Designing an antibody against a SnoaL-like domain protein

The target was a SnoaL-like domain protein from an unclassified Amycolatopsis.

Target sequence: METVAEQFNARINAHDLTGLGRLMSDDHRFVDTGGNVVAGKRACLAAWSEFFVAFPEYRNVVDSVTTEGSRISITGHSICPGHPALEGPARWTAVISADELVAEWHVQQG

Starting antibody Fv: VH: QVQLQQSGAELVKPGASVKLSCKASGYDFTYVATYWVKQRPGQGLEWIGEIFPEDGKANFNEKFKSKATLTVDKSSSTAYMQLSSLTSEDSAVYYCTRRPFPGYWGQGTLVTVSA VL: DIQMTQSPASLSVSVGETVTITCRASENSVYGLAWYQQKQGKSPQLLVYANSRLADGVPSRFSGSGSGTQYSLKINSLQSEDFGSYYCQHKSYTQVTFGGGTKLEIK

Backbone model:
Amino acid sequence: METVAEQFNARINAHDLTGLGRLMSDDHRFVDTGGNVVAGKRACLAAWSEFFVAFPEYRNVVDSVTTEGSRISITGHSICPGHPALEGPARWTAVISADELVAEWHVQQG
Amino acid sequence: QVQLQQSGAELVKPGASVKLSCKASGYDFTYVATYWVKQRPGQGLEWIGEIFPEDGKANFNEKFKSKATLTVDKSSSTAYMQLSSLTSEDSAVYYCTRRPFPGYWGQGTLVTVSA
Amino acid sequence: DIQMTQSPASLSVSVGETVTITCRASENSVYGLAWYQQKQGKSPQLLVYANSRLADGVPSRFSGSGSGTQYSLKINSLQSEDFGSYYCQHKSYTQVTFGGGTKLEIK
Repeated sequence: METVAEQFNARINAHDLTGLGRLMSDDHRFVDTGGNVVAGKRACLAAWSEFFVAFPEYRNVVDSVTTEGSRISITGHSICPGHPALEGPARWTAVISADELVAEWHVQQG
Repeated sequence: QVQLQQSGAELVKPGASVKLSCKASGYDFTYVATYWVKQRPGQGLEWIGEIFPEDGKANFNEKFKSKATLTVDKSSSTAYMQLSSLTSEDSAVYYCTRRPFPGYWGQGTLVTVSA
Repeated sequence: DIQMTQSPASLSVSVGETVTITCRASENSVYGLAWYQQKQGKSPQLLVYANSRLADGVPSRFSGSGSGTQYSLKINSLQSEDFGSYYCQHKSYTQVTFGGGTKLEIK
């Protein structure tokens, strides 16, 4: 059985904007490795749309998943051939809403 | 085919306002941000701002936050930029473009501010 | 608050020469750096995006490179149709910044 965080990551790997949108709460926020925040579902989808055009080979590889309350943490690494700055160990933390949607997706360098 | 068709040249007086249009076709306008860019004669490109048609929210270059107002009409797939309190510094060609699908720019609209 | 330094501002060169234009950004570009060519009287045209990816139809004599805060556009064996202006572009999630431009003129 996949967690909603794993489903969200699968939509990232599929470059599936519609699927990502279905998993996001309306107040969804994205936090990147530098701590920059994109607030709002539509702004996040626009950012993902541009990211997928720029980096069509980008994907996340999951190594482990842990759940603590409303937070799900995924450890693994990112792959993007030709773009070493986007590669390497990472941790993704999803904050899950009461409606089982992703309220926050936070990326940290592993 | 993706097209961004801009409104025609404007000759306006200092202190007036002007509203420029950018009609999009060939893509899903609602889910693609529209960007506006200024270019004064013989000068470089300046980003003015962007608008997200789905919710009508905009981000601006701080330099243009009090100068430009961005709006959309989703039913006609048209983006608008209103420039207010015009001065000679506003005389420029104004482009609309879109992202993340680069390579498609409008043809530009010349605005001339003259007494 | 992104600062871009593009150099040189202008360059006078002959057909057949190799040209390098540089951009320095105050911070990393989330989507990679883009390069545009603008011929006189025309809208800008995309040459390079994501630092080094050539846009469709762009001749292989153009190449982009760099990462982090330092970027270059290289034109090998300049052709007569390559004269014009060149701009780099940085984008964060909420802001777009163009370099100051490089005017490439025939010597």

Every structure and every verdict on binding here came from computation, not from experiment.

The first mutant, H:P100→H + L:Y31→K, greatly reduced predicted binding. (H: and L: mark the antibody's heavy and light chains, each numbered sequentially; unprefixed residues are the target's.) In the parent sequence, meaning the best design so far, H:P100 in CDR-H3 lay against E50 and V53. L:Y31 in CDR-L1 rested on E50 and F51 and hydrogen-bonded to the backbone of A47. The mutant could not be placed on the target with confidence, so its contacts were unknown. Either a bulkier residue at H:100 or the loss of the tyrosine could have been responsible.

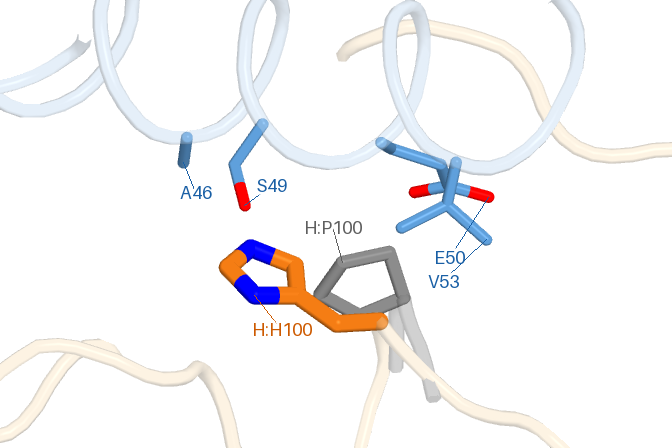
H:P100→H near target A46, S49, E50 and V53, with the mutant laid onto the parent's pose and, as in all close-ups, the old side chain gray, the new one orange and target residues blue. These views use one predicted model apiece and draw its polar contacts as dashes; a bond that most other predictions lack is treated as absent in the text.

L:A50→Y also caused a large reduction in predicted binding, and no reliable pose emerged. The original alanine, in CDR-L2, sat against A54 on a target helix. Two methyl groups allow a very close approach, and there was probably no room for a tyrosine ring.

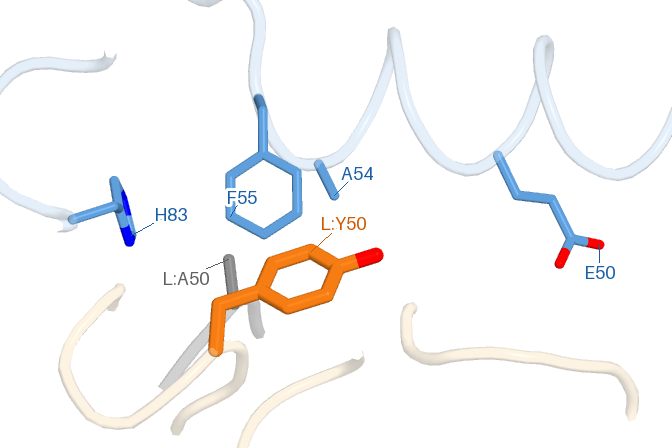
L:A50→Y beside target E50, A54, F55 and H83.

With H:R99→S + H:P100→A, predicted binding improved. H:R99 had formed a salt bridge with E50, whereas the serine only grazed E50 and V53. The alanine stayed against E50 and added a hydrogen bond to it from its backbone, which proline cannot do because it lacks an amide hydrogen. The antibody also shifted on the target. H:Y35 gained a hydrogen bond to E50, and H:Y31 met L17 and made a backbone hydrogen bond to S49. Meanwhile H:F101 lost contact with V53, L:A50 with A54, and L:R53 with P56. Smaller residues may have let the loop settle around E50, though neither substitution could be credited alone. This mutant became the parent sequence.

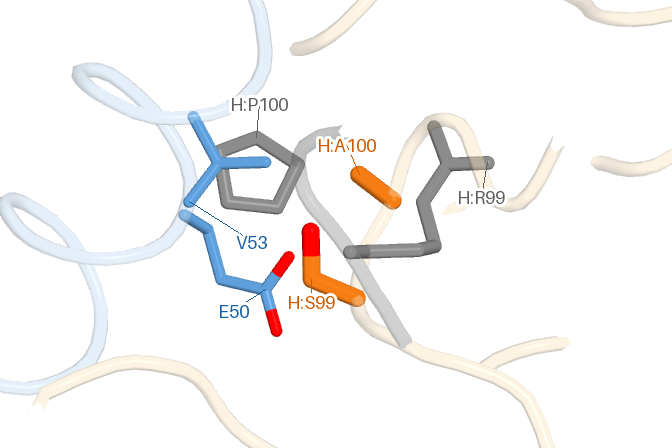
H:R99→S + H:P100→A near target E50 and V53, with the old binder laid onto the new pose.

Predicted binding was unchanged by H:S99→G. Glycine, like serine, hardly reached E50 and V53, and a new contact between H:K57 and R42 brought no evident benefit. The serine side chain seemed to contribute little, but the parent sequence kept it.

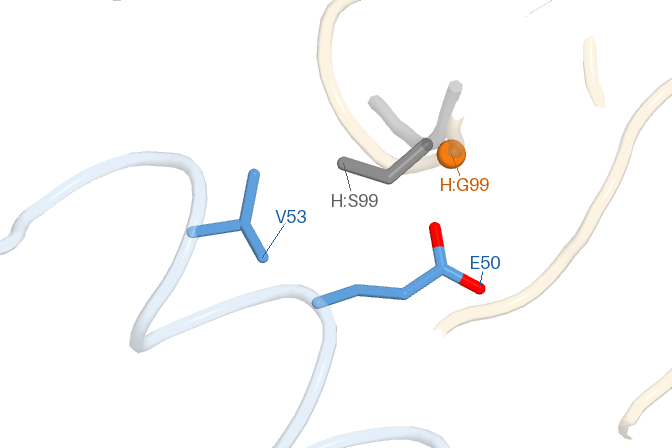
H:S99→G near target E50 and V53.

L:R53→Q likewise left predicted binding unchanged and was not adopted. In this pose the CDR-L2 arginine leaned on H83, in a target loop, and hydrogen-bonded to it. Glutamine kept the contact without the bond, suggesting that neither that bond nor the positive charge mattered much at this stage.

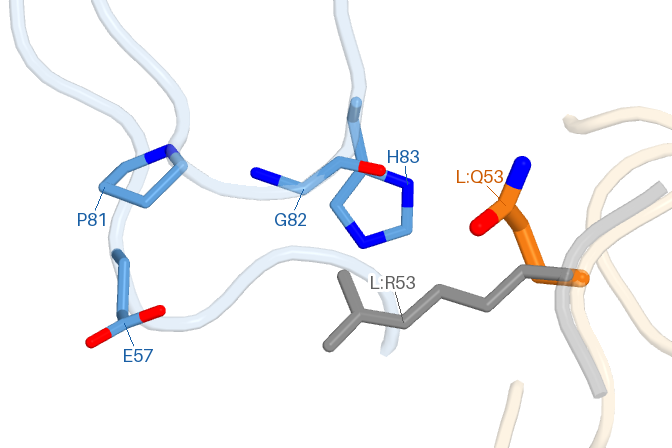
L:R53→Q near target E57, P81, G82 and H83.

For H:Y31→F + H:S99→G, predicted binding was essentially unchanged. Phenylalanine in CDR-H1 preserved both the contact with L17 and the backbone hydrogen bond to S49, neither of which required a hydroxyl group. The glycine again stayed at the fringe of E50 and V53. Neither substitution was carried forward.

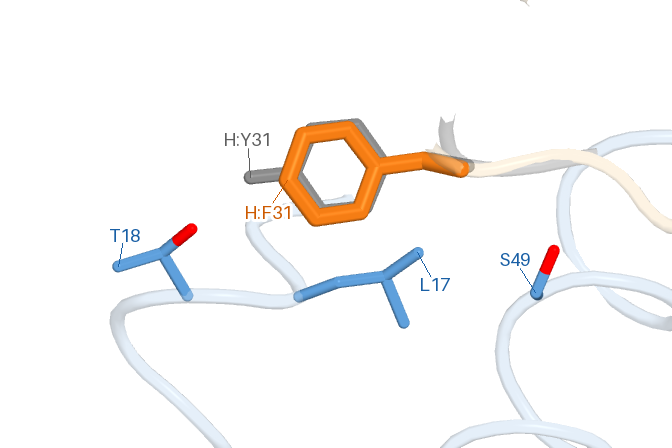
H:Y31→F near target L17, T18 and S49.

L:Y31→D sharply reduced predicted binding and left the complex without a trustworthy pose. The tyrosine had covered E50 and F51 while hydrogen-bonding to the A47 backbone. Aspartate was too short to do the same and would have brought a negative charge close to E50. Charge repulsion could not explain the earlier mutant with lysine here, but loss of the aromatic ring and its hydroxyl fitted both. This single substitution was the cleaner evidence that the tyrosine mattered.

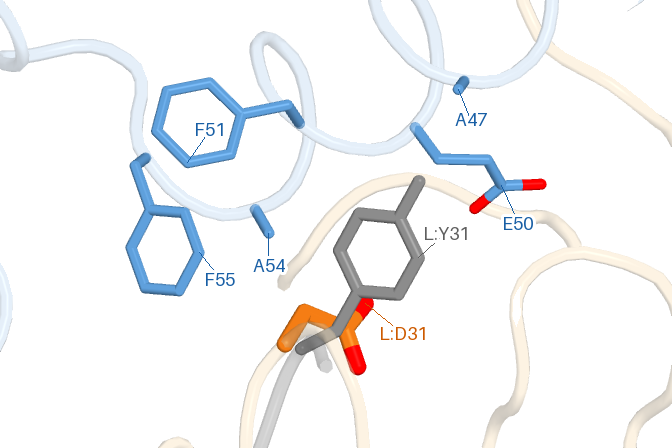
L:Y31→D near target A47, E50, F51, A54 and F55, with the mutant laid onto the parent's pose.

H:K57→E improved predicted binding. The CDR-H2 lysine had only brushed R42, a residue of like charge. Glutamate settled against R42 and formed a backbone hydrogen bond with it, while H:F101 lost a contact with A54. No salt bridge appeared for the new residue, so the gain plausibly came from removing repulsion and making the loop, which already held H:E54 and H:D55, more negative beside the arginine. H:E57 joined the parent sequence.

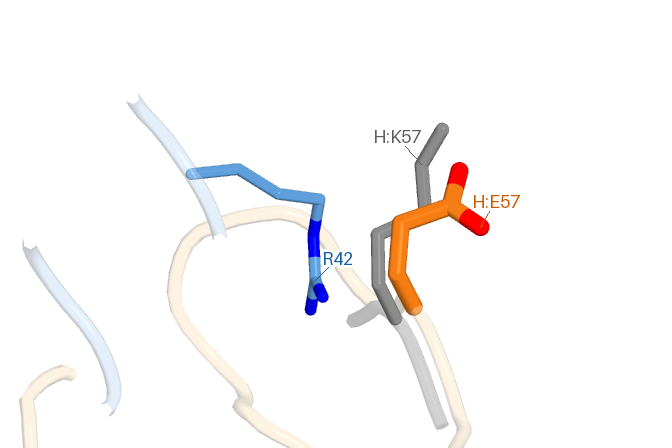
H:K57→E beside target R42.

Predicted binding was heavily reduced in the mutant H:A100→M + L:Y49→W. The alanine had touched E50 and V53 and hydrogen-bonded to E50 through its backbone; methionine lost the bond and scarcely reached E50. In the light-chain framework, tryptophan met A54 where tyrosine had met H83. H:E57 also lost its backbone bond to R42, and new contacts of H:F101 with V53 and L:Y93 with F30 did not compensate. Added bulk may have unseated the antibody, but the effects of the two substitutions could not be separated.

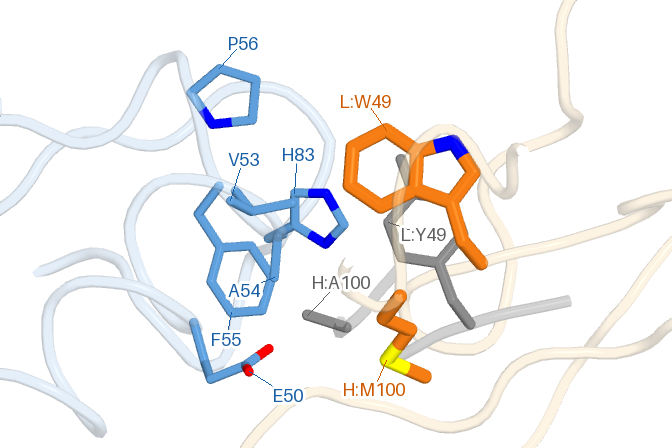
H:A100→M + L:Y49→W near target E50, V53, A54, F55, P56 and H83.

H:F101→L, in CDR-H3, produced a steep reduction in predicted binding. The phenylalanine had shared a backbone-to-backbone hydrogen bond with A54, while leucine simply lay against that residue. H:A100 lost its packing with E50, L:Y49 left H83, and H:E57 lost its backbone bond to R42. Salt bridges appeared between H:E57 and R42 and between L:R53 and target E57, yet did not offset the damage. Since leucine has the same backbone groups, the ring may have been holding the loop in position.

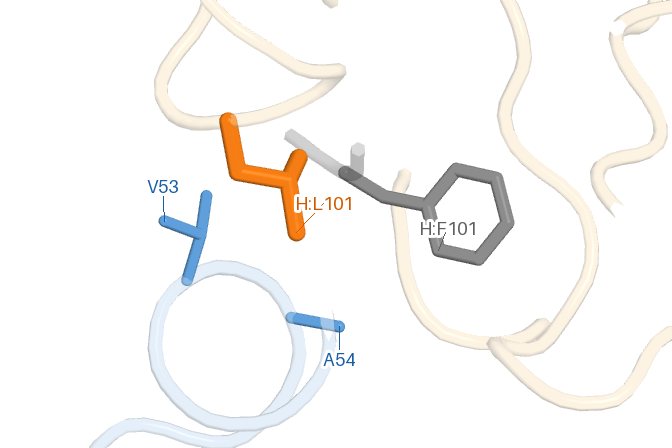
H:F101→L near target V53 and A54.

After H:Y31→V, predicted binding was unchanged, and the parent sequence retained tyrosine. Valine gave up a hydrogen bond to T18 but still touched L17 and kept the backbone bond to S49. Together with the phenylalanine mutant, this suggested that the position needed neither a hydroxyl nor a ring in this pose.

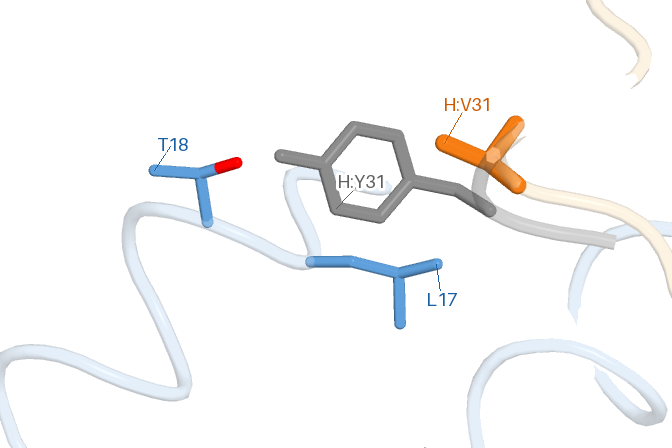
H:Y31→V near target L17 and T18.

An improvement in predicted binding followed H:F29→D. The CDR-H1 phenylalanine had no consistent contact with the target, and aspartate only skimmed S49. The larger changes were nearby: H:Y31 left L17, T18 and S49 for L45, and H:F52 and H:E54 came against R42. Phenylalanine at this position usually tucks into the antibody itself, so replacing it may have reshaped the loop, but its own contacts did not explain the gain. H:D29 was carried into the parent sequence.

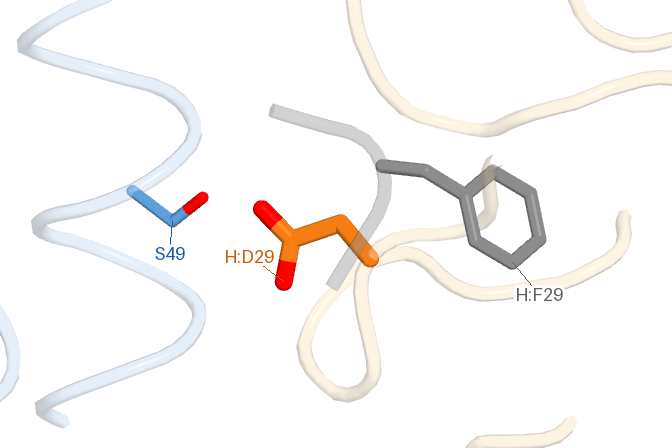
H:F29→D near target S49.

H:F52→Y gave unchanged predicted binding and was set aside. Both rings lay against R42 and A46 from CDR-H2, and L:Y31 picked up a contact with A47 in the mutant. The site apparently had room for a hydroxyl but little use for one.

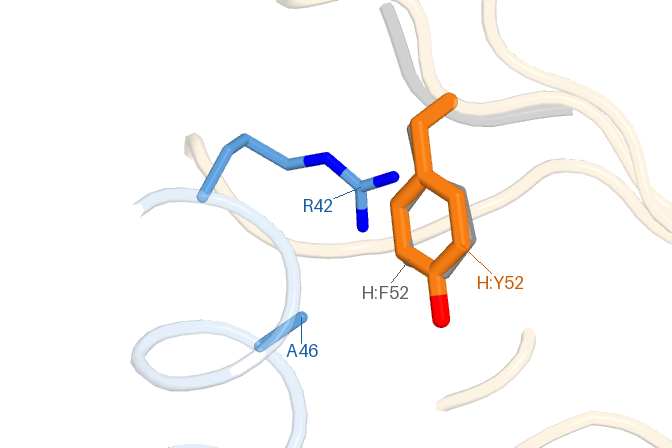
H:F52→Y beside target R42 and A46.

The pair H:F101→D + L:Y93→G reduced predicted binding severely, and no dependable pose was found. H:F101 had rested on V53. L:Y93, in CDR-L3, had spread across the strand residues D32, N36 and V38 and the helix residue A47, with a hydrogen bond to D32. Glycine could replace none of this, and aspartate was a poor match for valine. Because changing H:F101 alone had already proved costly, this mutant could not establish how much L:Y93 contributed.

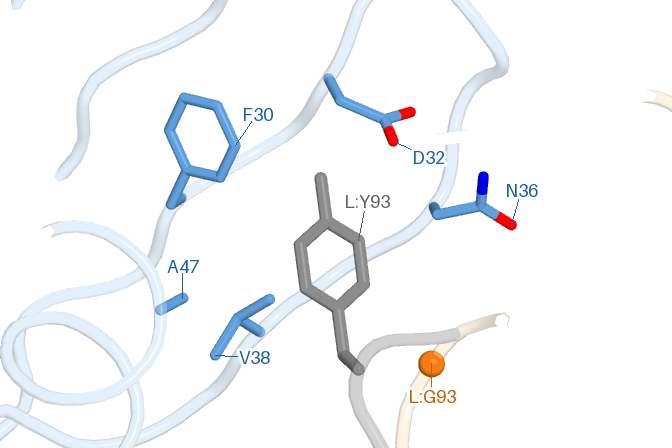
L:Y93→G near target F30, D32, N36, V38 and A47, with the mutant laid onto the parent's pose.

With L:A50→I, predicted binding was strongly reduced. Isoleucine touched A54 and F55 just as alanine had, but its neighbours lost their hold: L:Y49 left A54, and L:R53 lost both its contact with P56 and its salt bridge to target E57. A new hydrogen bond from H:D29 to S49 and a contact between L:V30 and F51 did not make up for this. As with tyrosine at this position, the likely problem was size, with the larger side chain propping CDR-L2 away from the target.

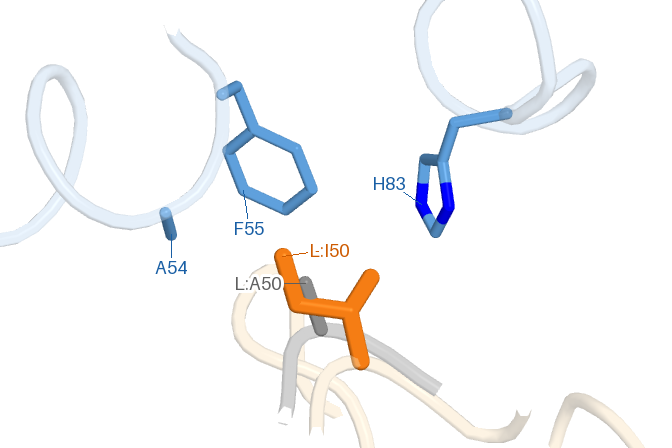
L:A50→I near target A54, F55 and H83.

The best design carried H:F29→D + H:K57→E + H:R99→S + H:P100→A, with the light chain unaltered. Its predicted binding was greatly improved over the start, and its interface was modelled with confidence.

Final sequence: VH: QVQLQQSGAELVKPGASVKLSCKASGYDDTYVATYWVKQRPGQGLEWIGEIFPEDGEANFNEKFKSKATLTVDKSSSTAYMQLSSLTSEDSAVYYCTRSAFPGYWGQGTLVTVSA VL: DIQMTQSPASLSVSVGETVTITCRASENSVYGLAWYQQKQGKSPQLLVYANSRLADGVPSRFSGSGSGTQYSLKINSLQSEDFGSYYCQHKSYTQVTFGGGTKLEIK

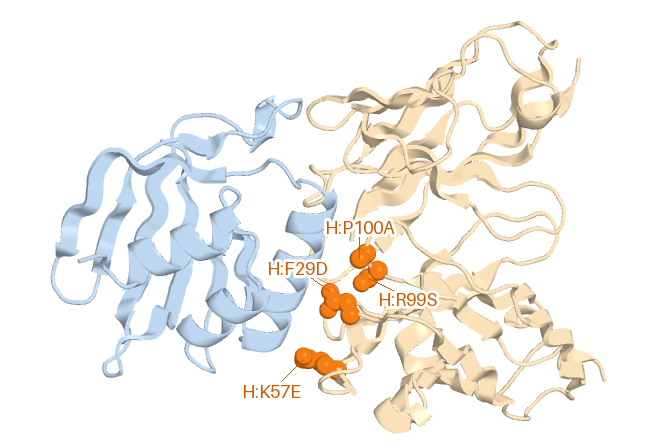
The final complex, with the target pale blue, the binder pale orange and the side chains that differ from the start shown as orange spheres.

The predictions favored a binder that fitted closely along the target helix from R42 to A54, largely through aromatic side chains. L:Y31 covered E50 and F51 and bonded to the A47 backbone, H:F101 met V53, and L:Y93 reached D32, N36 and V38, though it was never altered alone. Either phenylalanine or tyrosine served at H:52, against R42 and A46. H:31, which ended up against L45 and A46, had tolerated phenylalanine and valine in an earlier pose.

Around R42 the predictions favored an acidic CDR-H2, with H:D55 forming the final salt bridge and glutamate preferred to lysine at H:57. E50 paired with L:K91, which was never varied, and small residues at H:99 and H:100 did better together than arginine and proline. L:R53 bridged to target E57, although glutamine had been tolerated earlier. Aspartate was favored at H:29, probably indirectly; indeed, none of the substituted residues was among the main final contacts. The changes to avoid were enlarging L:A50, exchanging L:Y31 for a charged residue, removing the ring of H:F101 and, less certainly, adding bulk at H:100 or L:49.